Designing a minibinder against EngB

A tryptophan on one of the target's helices marks this site, along with nearby nonpolar side chains and a scattering of charged ones. The target is the probable GTP-binding protein EngB from an unclassified Hydrogenobaculum, and the binder is a helical protein of 89 residues. All structures and outcomes here come from computer prediction, so real binding may differ.

Target sequence: MKFKGSYVKDFPEDKPYILLTGRSNVGKSSLINAIANTKIARVSKDPGLTATLNFYIESDIYIVDTPGYGYAKRSKEERNKWAKIINDFIEYYNENIICVFALIDSVVGPTELDAILIDYLDSKSLNTILVLTKIDKATQKELSNTLNSLKAFGKDIIQTSSKDGIGIKQLKAIIKELSHVKKR

Starting binder: MMSRRERLRELLRRLFQVFKERKKRRKNGGFDSDGVEDISDVLSEFKEFFDNDEYSDFMFFLFQAMENEDDFEDIFEKLMKYLDRLFDN

Folding the sequences together gives this model.
């Protein structure tokens, strides 16, 4: 995986997209670094002042890192910028989006915002895979509760730990498989 | 016999009751939703009132309202104003 660039408009269109979505601090940057096997993730110094989409290349696909949602200290203006960029991106580039990896924190489980976003993605006919993060930090009970609550969404689930490398090889294989469906 | 507006208001109250109950259970040291209605079930009833584009726009407005406001009464009022504009022409 290799960093391509940060964009607010005029997004690269020459490859299909996989979107990464999730709450702030769900572990999106750690997941990106784990897939790359090095530190490449761009981290916002001031989350929400300028909402940018960070593009990475893996297996001839753009991995699109979206700004995290639900950050309690973000201003209303910053949240509105997030919403406009994400909504406009999904509206304009729907045909380029071959999958969404919706990241869910395994310790906390799915929030109301997570549920609303997943239903919105379904209403846009976007294929969504649930990616559980931080499974190394969840107790057996927390992980079991999270898995049970995710059954209602009816999506494929991939369990990952960026710290322990669990599920990273499976995720890379899925990205590669998705590249062949679109390219051929 | 309930009007469309009355039915939408009732569904919205039901949705927010589910939101409050789920938040309460997370704060009490675990996510046990036993006996709590699924958000997706309530949302599927909302779908009956919309075409596909209207529903997508409503879902995104709901997401923004939930992210931008902490007070459920303020969110409820914003959503009812949105729905009134959408269906009043």
């Amino acid at each position: 995986m290799k960093f391509k660039g940060s964009y607010v408009k005029d997004f690269p269109e020459d490859k299909p997209y996989i979107l990464l979505t999730g709450r702030s601090n769900v572990g999106k940057s750690s997941l990106i670094n784990a897939i790359a096997n090095t530190k490449i993730a761009r981290v916002s110094k001031d989350p929400g002042l300028t909402a940018t989409l960070n593009f990475y290349i893996e297996s001839d696909i753009y991995i699109v890192d979206t700004p995290g949602y639900g950050y309690a200290k973000r201003s209303k203006e910053e949240r509105n910028k997030w919403a406009k960029i994400i909504n406009d991106f999904i509206e304009y580039y729907n045909e380029n989006i071959i999958c969404v990896f919706a990241l869910i924190d395994s310790v906390v489980g799915p929030t109301e915002l997570d549920a609303i976003l997943i239903d919105y993605l379904d209403s846009k006919s976007l294929n969504t895979i649930l990616v559980l993060t931080k499974i190394d930090k969840a107790t057996q009970k927390e992980l079991s509760n999270t898995l049970n609550s995710l059954k209602a969404f009816g999506k494929d689930i991939i369990q990952t730990s960026s710290k322990d490398g669990i599920g990273i090889k499976q995720l890379k294989a899925i990205i590669k498989e998705l590249s062949h469906v679109k390219k051929r | 016999m309930m009007s469309r507006r009355e039915r939408l208001r009732e569904l919205l109250r039901r949705l927010f009751q589910v939101f409050k109950e789920r938040k309460k259970r997370r704060k009490n040291g675990g996510f046990d939703s036993d006996g709590v209605e699924d958000i997706s079930d309530v949302l599927s009833e909302f779908k009956e009132f919309f075409d596909n584009d209207e529903y997508s726009d409503f879902m995104f407005f709901l997401f923004q309202a939930m992210e931008n406001e902490d007070d459920f009464e303020d969110i409820f009022e914003k959503l009812m104003k949105y729905l009134d504009r959408l269906f009043d022409n």

The binder's third helix makes most of the starting contacts. Each variant is compared with the incumbent, the best design so far. Replacements are always in the binder.

What happens with L62F and F63Y, both in the third helix?

Prediction: The variant ranks far worse. Originally L62 touches target I116, and F63 sits among target Y69, W82, L113, I116 and L117. The variant cannot be placed reliably, so its contacts are unknown. Extra bulk or a hydroxyl may suit this nonpolar patch poorly.

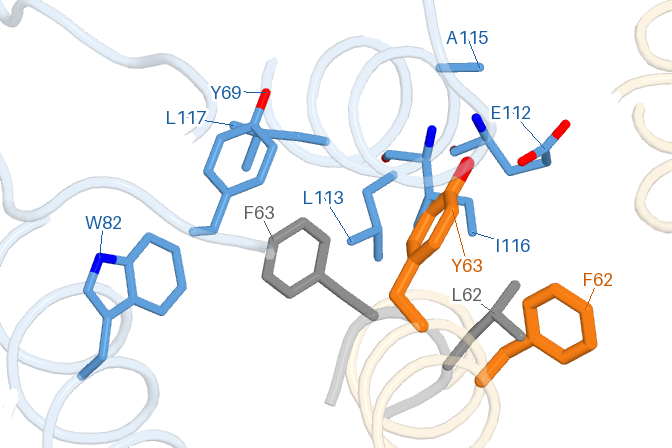
F63Y and L62F overlaid on the earlier pose near target Y69, W82 and I116, with old side chains gray, new ones orange and target residues blue. Here and below, any dashes link polar atoms that lie close in one sampled model; the text counts only contacts that most of the models share.

How do F19Y in the first helix and F60Y in the third fare?

Prediction: Computed binding goes down sharply. Y19 keeps the phenylalanine's contact with target E112 but loses I116. Y60 still meets target A83, N87 and Y120, and adds K84. Neither new hydroxyl finds a hydrogen bond to the target, which may leave a cost of burial unpaid.

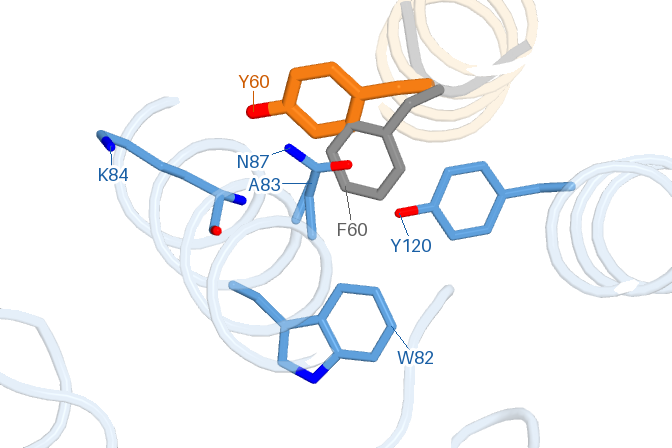
F60Y beside target A83, K84, N87 and Y120.

What about F31I, in the loop after the first helix, with L62Y?

Prediction: Predicted affinity is much lower. F31 lies against target S149, whereas I31 reaches P110, T111 and E112 and makes backbone hydrogen bonds to P110 and S149. Y62 retains the contact with target I116. These contacts do not explain the drop, though a large ring at 62 may be awkward.

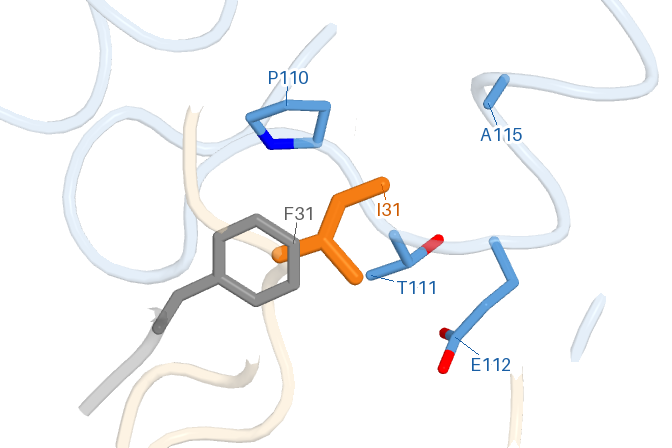
F31I near target P110, T111 and E112, with the old binder overlaid on the new pose.

What comes of V36M in the second helix together with F60M?

Prediction: This variant ranks better and becomes the incumbent, carrying both replacements forward. V36 has no lasting target contact, but the longer M36 reaches target P110, T111, A115, S149 and F153. M60 keeps the phenylalanine's partners, A83, N87 and Y120. Filling a mostly nonpolar surface from position 36 is a plausible cause, although M60 may contribute.

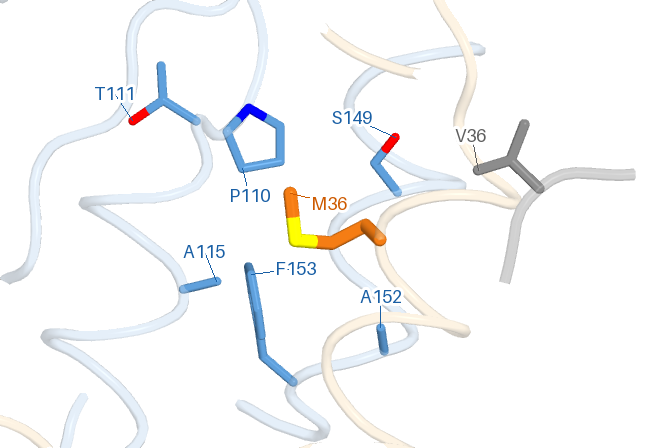
V36M near target P110, A115, S149 and F153, with the old binder overlaid on the new pose.

How does the binder respond to D32N in the loop and S40G in the second helix?

Prediction: Computed binding is about the same, so the incumbent stays. D32 only grazes target S149, while N32 meets V108 and hydrogen bonds to the P110 backbone. Glycine gives up serine's faint contact with target A152 and F153. Small gains and losses may cancel.

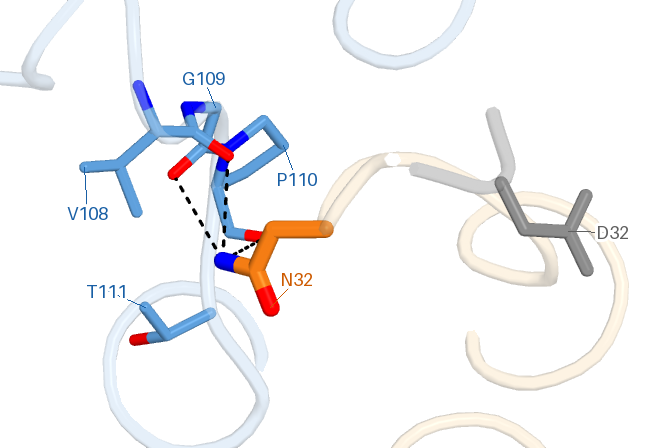
D32N near target V108 and P110, with the old binder overlaid on the new pose.

What do F19Q and S56G, in the third helix, do?

Prediction: The predicted effect is negative. Q19 touches target E112, as F19 does. S56 rests against target Y120 and K124 and hydrogen bonds to S123, but G56 merely brushes Y120 and S123. The missing bond could matter, as could glycine's tendency to loosen helices or the loss of the ring at 19.

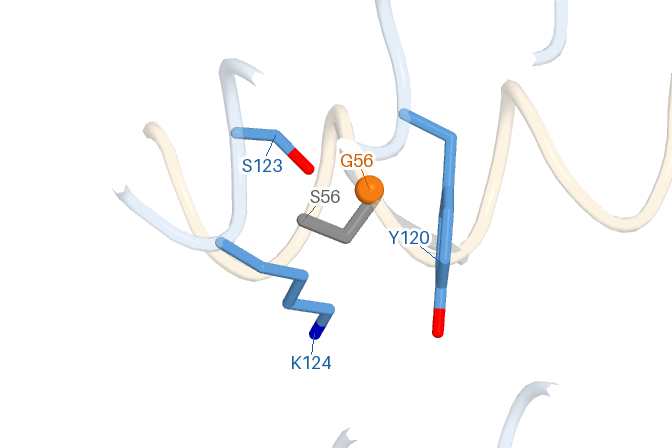
S56G beside target Y120, S123 and K124.

And L43V in the second helix with M66R in the third?

Prediction: The pair is predicted to bind far worse. V43 preserves leucine's contact with target D119. M66 lightly touches target E112, L113 and I116, while R66 presses against L113 and I116 without forming a salt bridge. An unpaired charge on nonpolar surface is probably costly, and valine also favors helices less than leucine does.

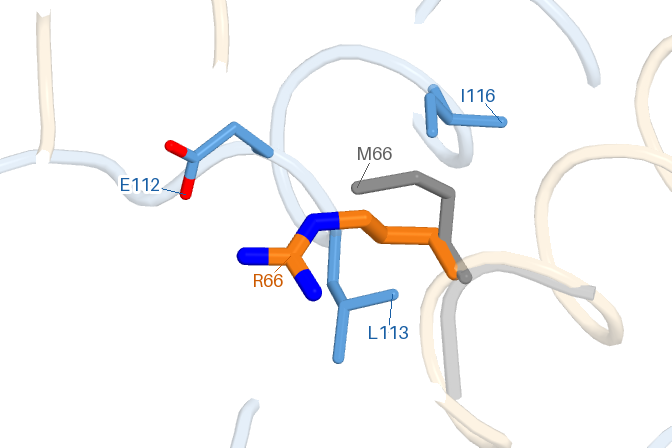
M66R beside target E112, L113 and I116.

What follows from K23R in the first helix and S40M?

Prediction: Computed binding goes up, and both replacements join the incumbent. K23 has no persistent target partner, whereas R23 forms a salt bridge with target E112. Where S40 hardly reaches the target, M40 lies against A115, D119, A152 and F153, extending the surface covered by binder M36. Either the charge pairing or the added packing could account for the gain.

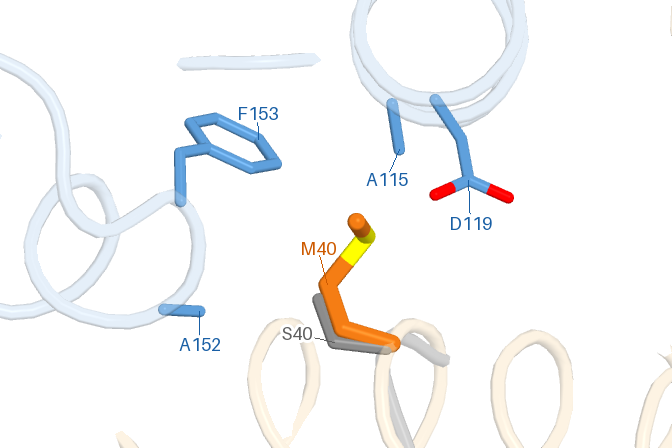
S40M among target A115, D119, A152 and F153.

What if F19Y is combined with F63Y?

Prediction: Predicted affinity is far lower. Position 19 still meets target E112. Y63 remains among target Y69, W82, L113 and L117 but loses I116, and its hydroxyl gains no hydrogen bond there. This suggests that the pocket prefers a wholly nonpolar ring, though both replacements have appeared in poorly ranked pairs and neither is tested alone.

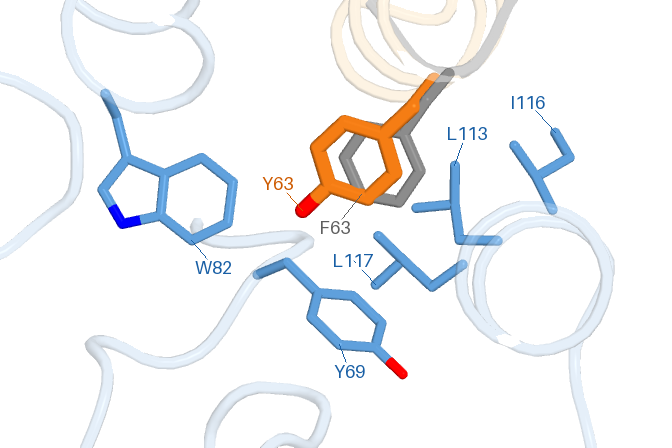
F63Y among target Y69, W82, L113, I116 and L117.

Where do E37R and L43R, both in the second helix, lead?

Prediction: The variant ranks worse. Position 37 just skims target A152 before and after. R43 adds a salt bridge to leucine's contact with target D119, but binder M40 loses A115 and D119, and binder S56 switches its hydrogen bond from S123 to K124. The new charge pair may not repay the disturbed packing.

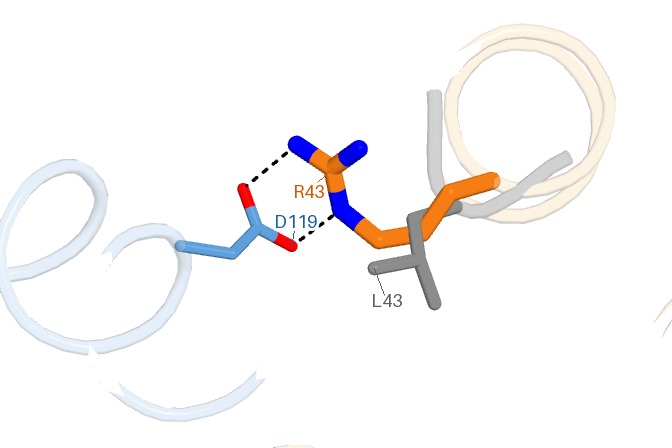
L43R beside target D119.

What is the effect of F31P with Q64L, in the third helix?

Prediction: The ranking hardly moves, and the incumbent is kept. Proline retains only a trace of F31's contact with target N145. L64 keeps glutamine's contact with target A83 and adds N80, a polar neighbor that probably offers leucine little.

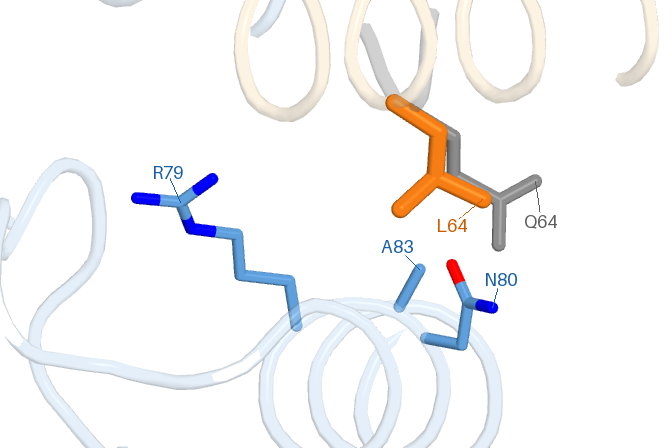
Q64L near target R79, N80 and A83.

How do N52A and Y55H, both in the third helix, compare?

Prediction: Predicted affinity is essentially unchanged, and neither is adopted. A52 loses asparagine's hydrogen bond to the backbone of target S123. H55 gives up tyrosine's packing against target D119 and S123 but keeps the hydrogen bond to D119. A smaller polar ring appears sufficient here.

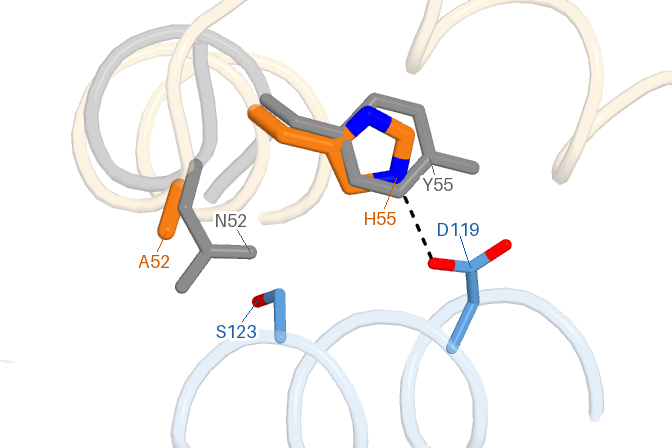
Y55H and N52A beside target D119 and S123.

What happens when F31L accompanies M59E, in the third helix?

Prediction: Computed binding goes down steeply. In the incumbent, F31 touches target N145 and M59 lies against D119 and Y120. No trustworthy pose emerges for the variant. Glutamate would put a negative charge next to D119, making it the likelier cause, especially as position 31 accommodates proline.

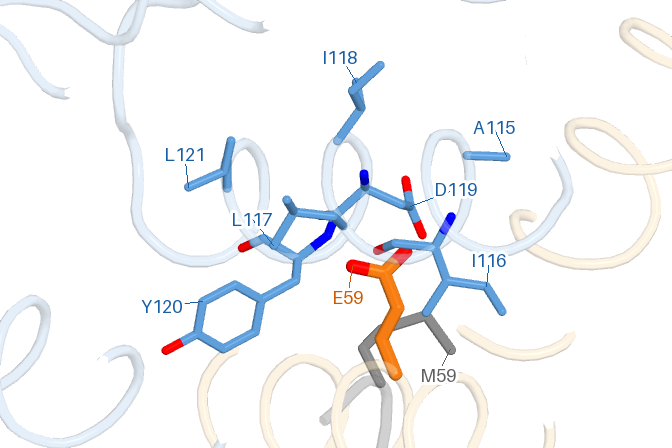
M59E overlaid on the earlier pose near target I116, D119 and Y120.

What about F31G with M40R?

Prediction: The predicted effect is neutral, leaving the incumbent in place. G31 scarcely reaches target N145, the phenylalanine's partner. R40 loses methionine's contact with target A115, keeps A152 and F153, and forms salt bridges with D119 and D122. Arginine's long stem may substitute for methionine while its tip finds acidic partners.

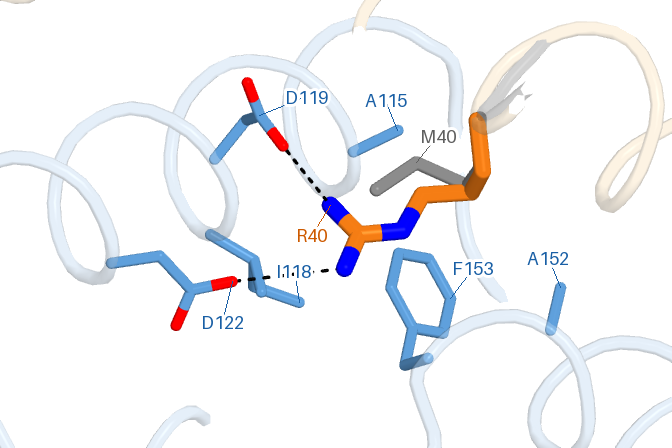
M40R among target D119, D122, A152 and F153.

How does the pairing of F31Y and L62I turn out?

Prediction: It ranks about level with the incumbent, which stays. Y31 touches target N145 and I62 touches target I116, just as their predecessors do. Isoleucine matches leucine in size and nonpolar character, which may explain why it is tolerated when both pairs with a ring at 62 rank far worse.

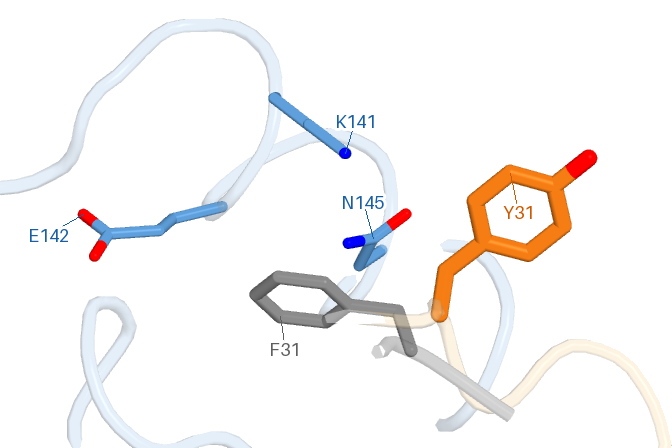
F31Y near target K141, E142 and N145.

Which design is best overall?

The design carrying K23R, V36M, S40M and F60M ranks better than the start, and its interface is predicted with confidence.

Final binder: MMSRRERLRELLRRLFQVFKERRKRRKNGGFDSDGMEDIMDVLSEFKEFFDNDEYSDFMMFLFQAMENEDDFEDIFEKLMKYLDRLFDN

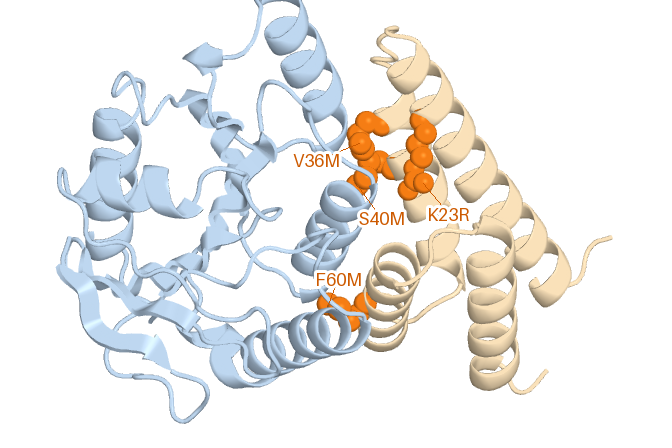
The final complex, with the target pale blue, the binder pale orange and side chains that differ from the start as orange spheres.

What does this target want from a binder?

The predictions favor a nonpolar center on the binder's third helix: phenylalanine at 63 in the pocket by target W82, leucine or isoleucine at 62 against I116, and methionines at 59 and 60 along Y120. They also favor long side chains reaching toward target F153, with methionine at 36 and methionine or arginine at 40.

Around that center, the favored design pairs binder R23 with target E112, tyrosine or histidine at 55 with D119, and S56 with S123. Binder E67, N68 and E69 add polar links to target G70, N80 and K76, though these positions are never varied. Binder position 31 appears permissive.

Since all replacements come in pairs, the cautions are inferences. The predictions argue against tyrosine at 19, 60 or 63, rings at 62, glutamate at 59, arginine at 66, glycine at 56, and trading leucine at 43 for valine or arginine.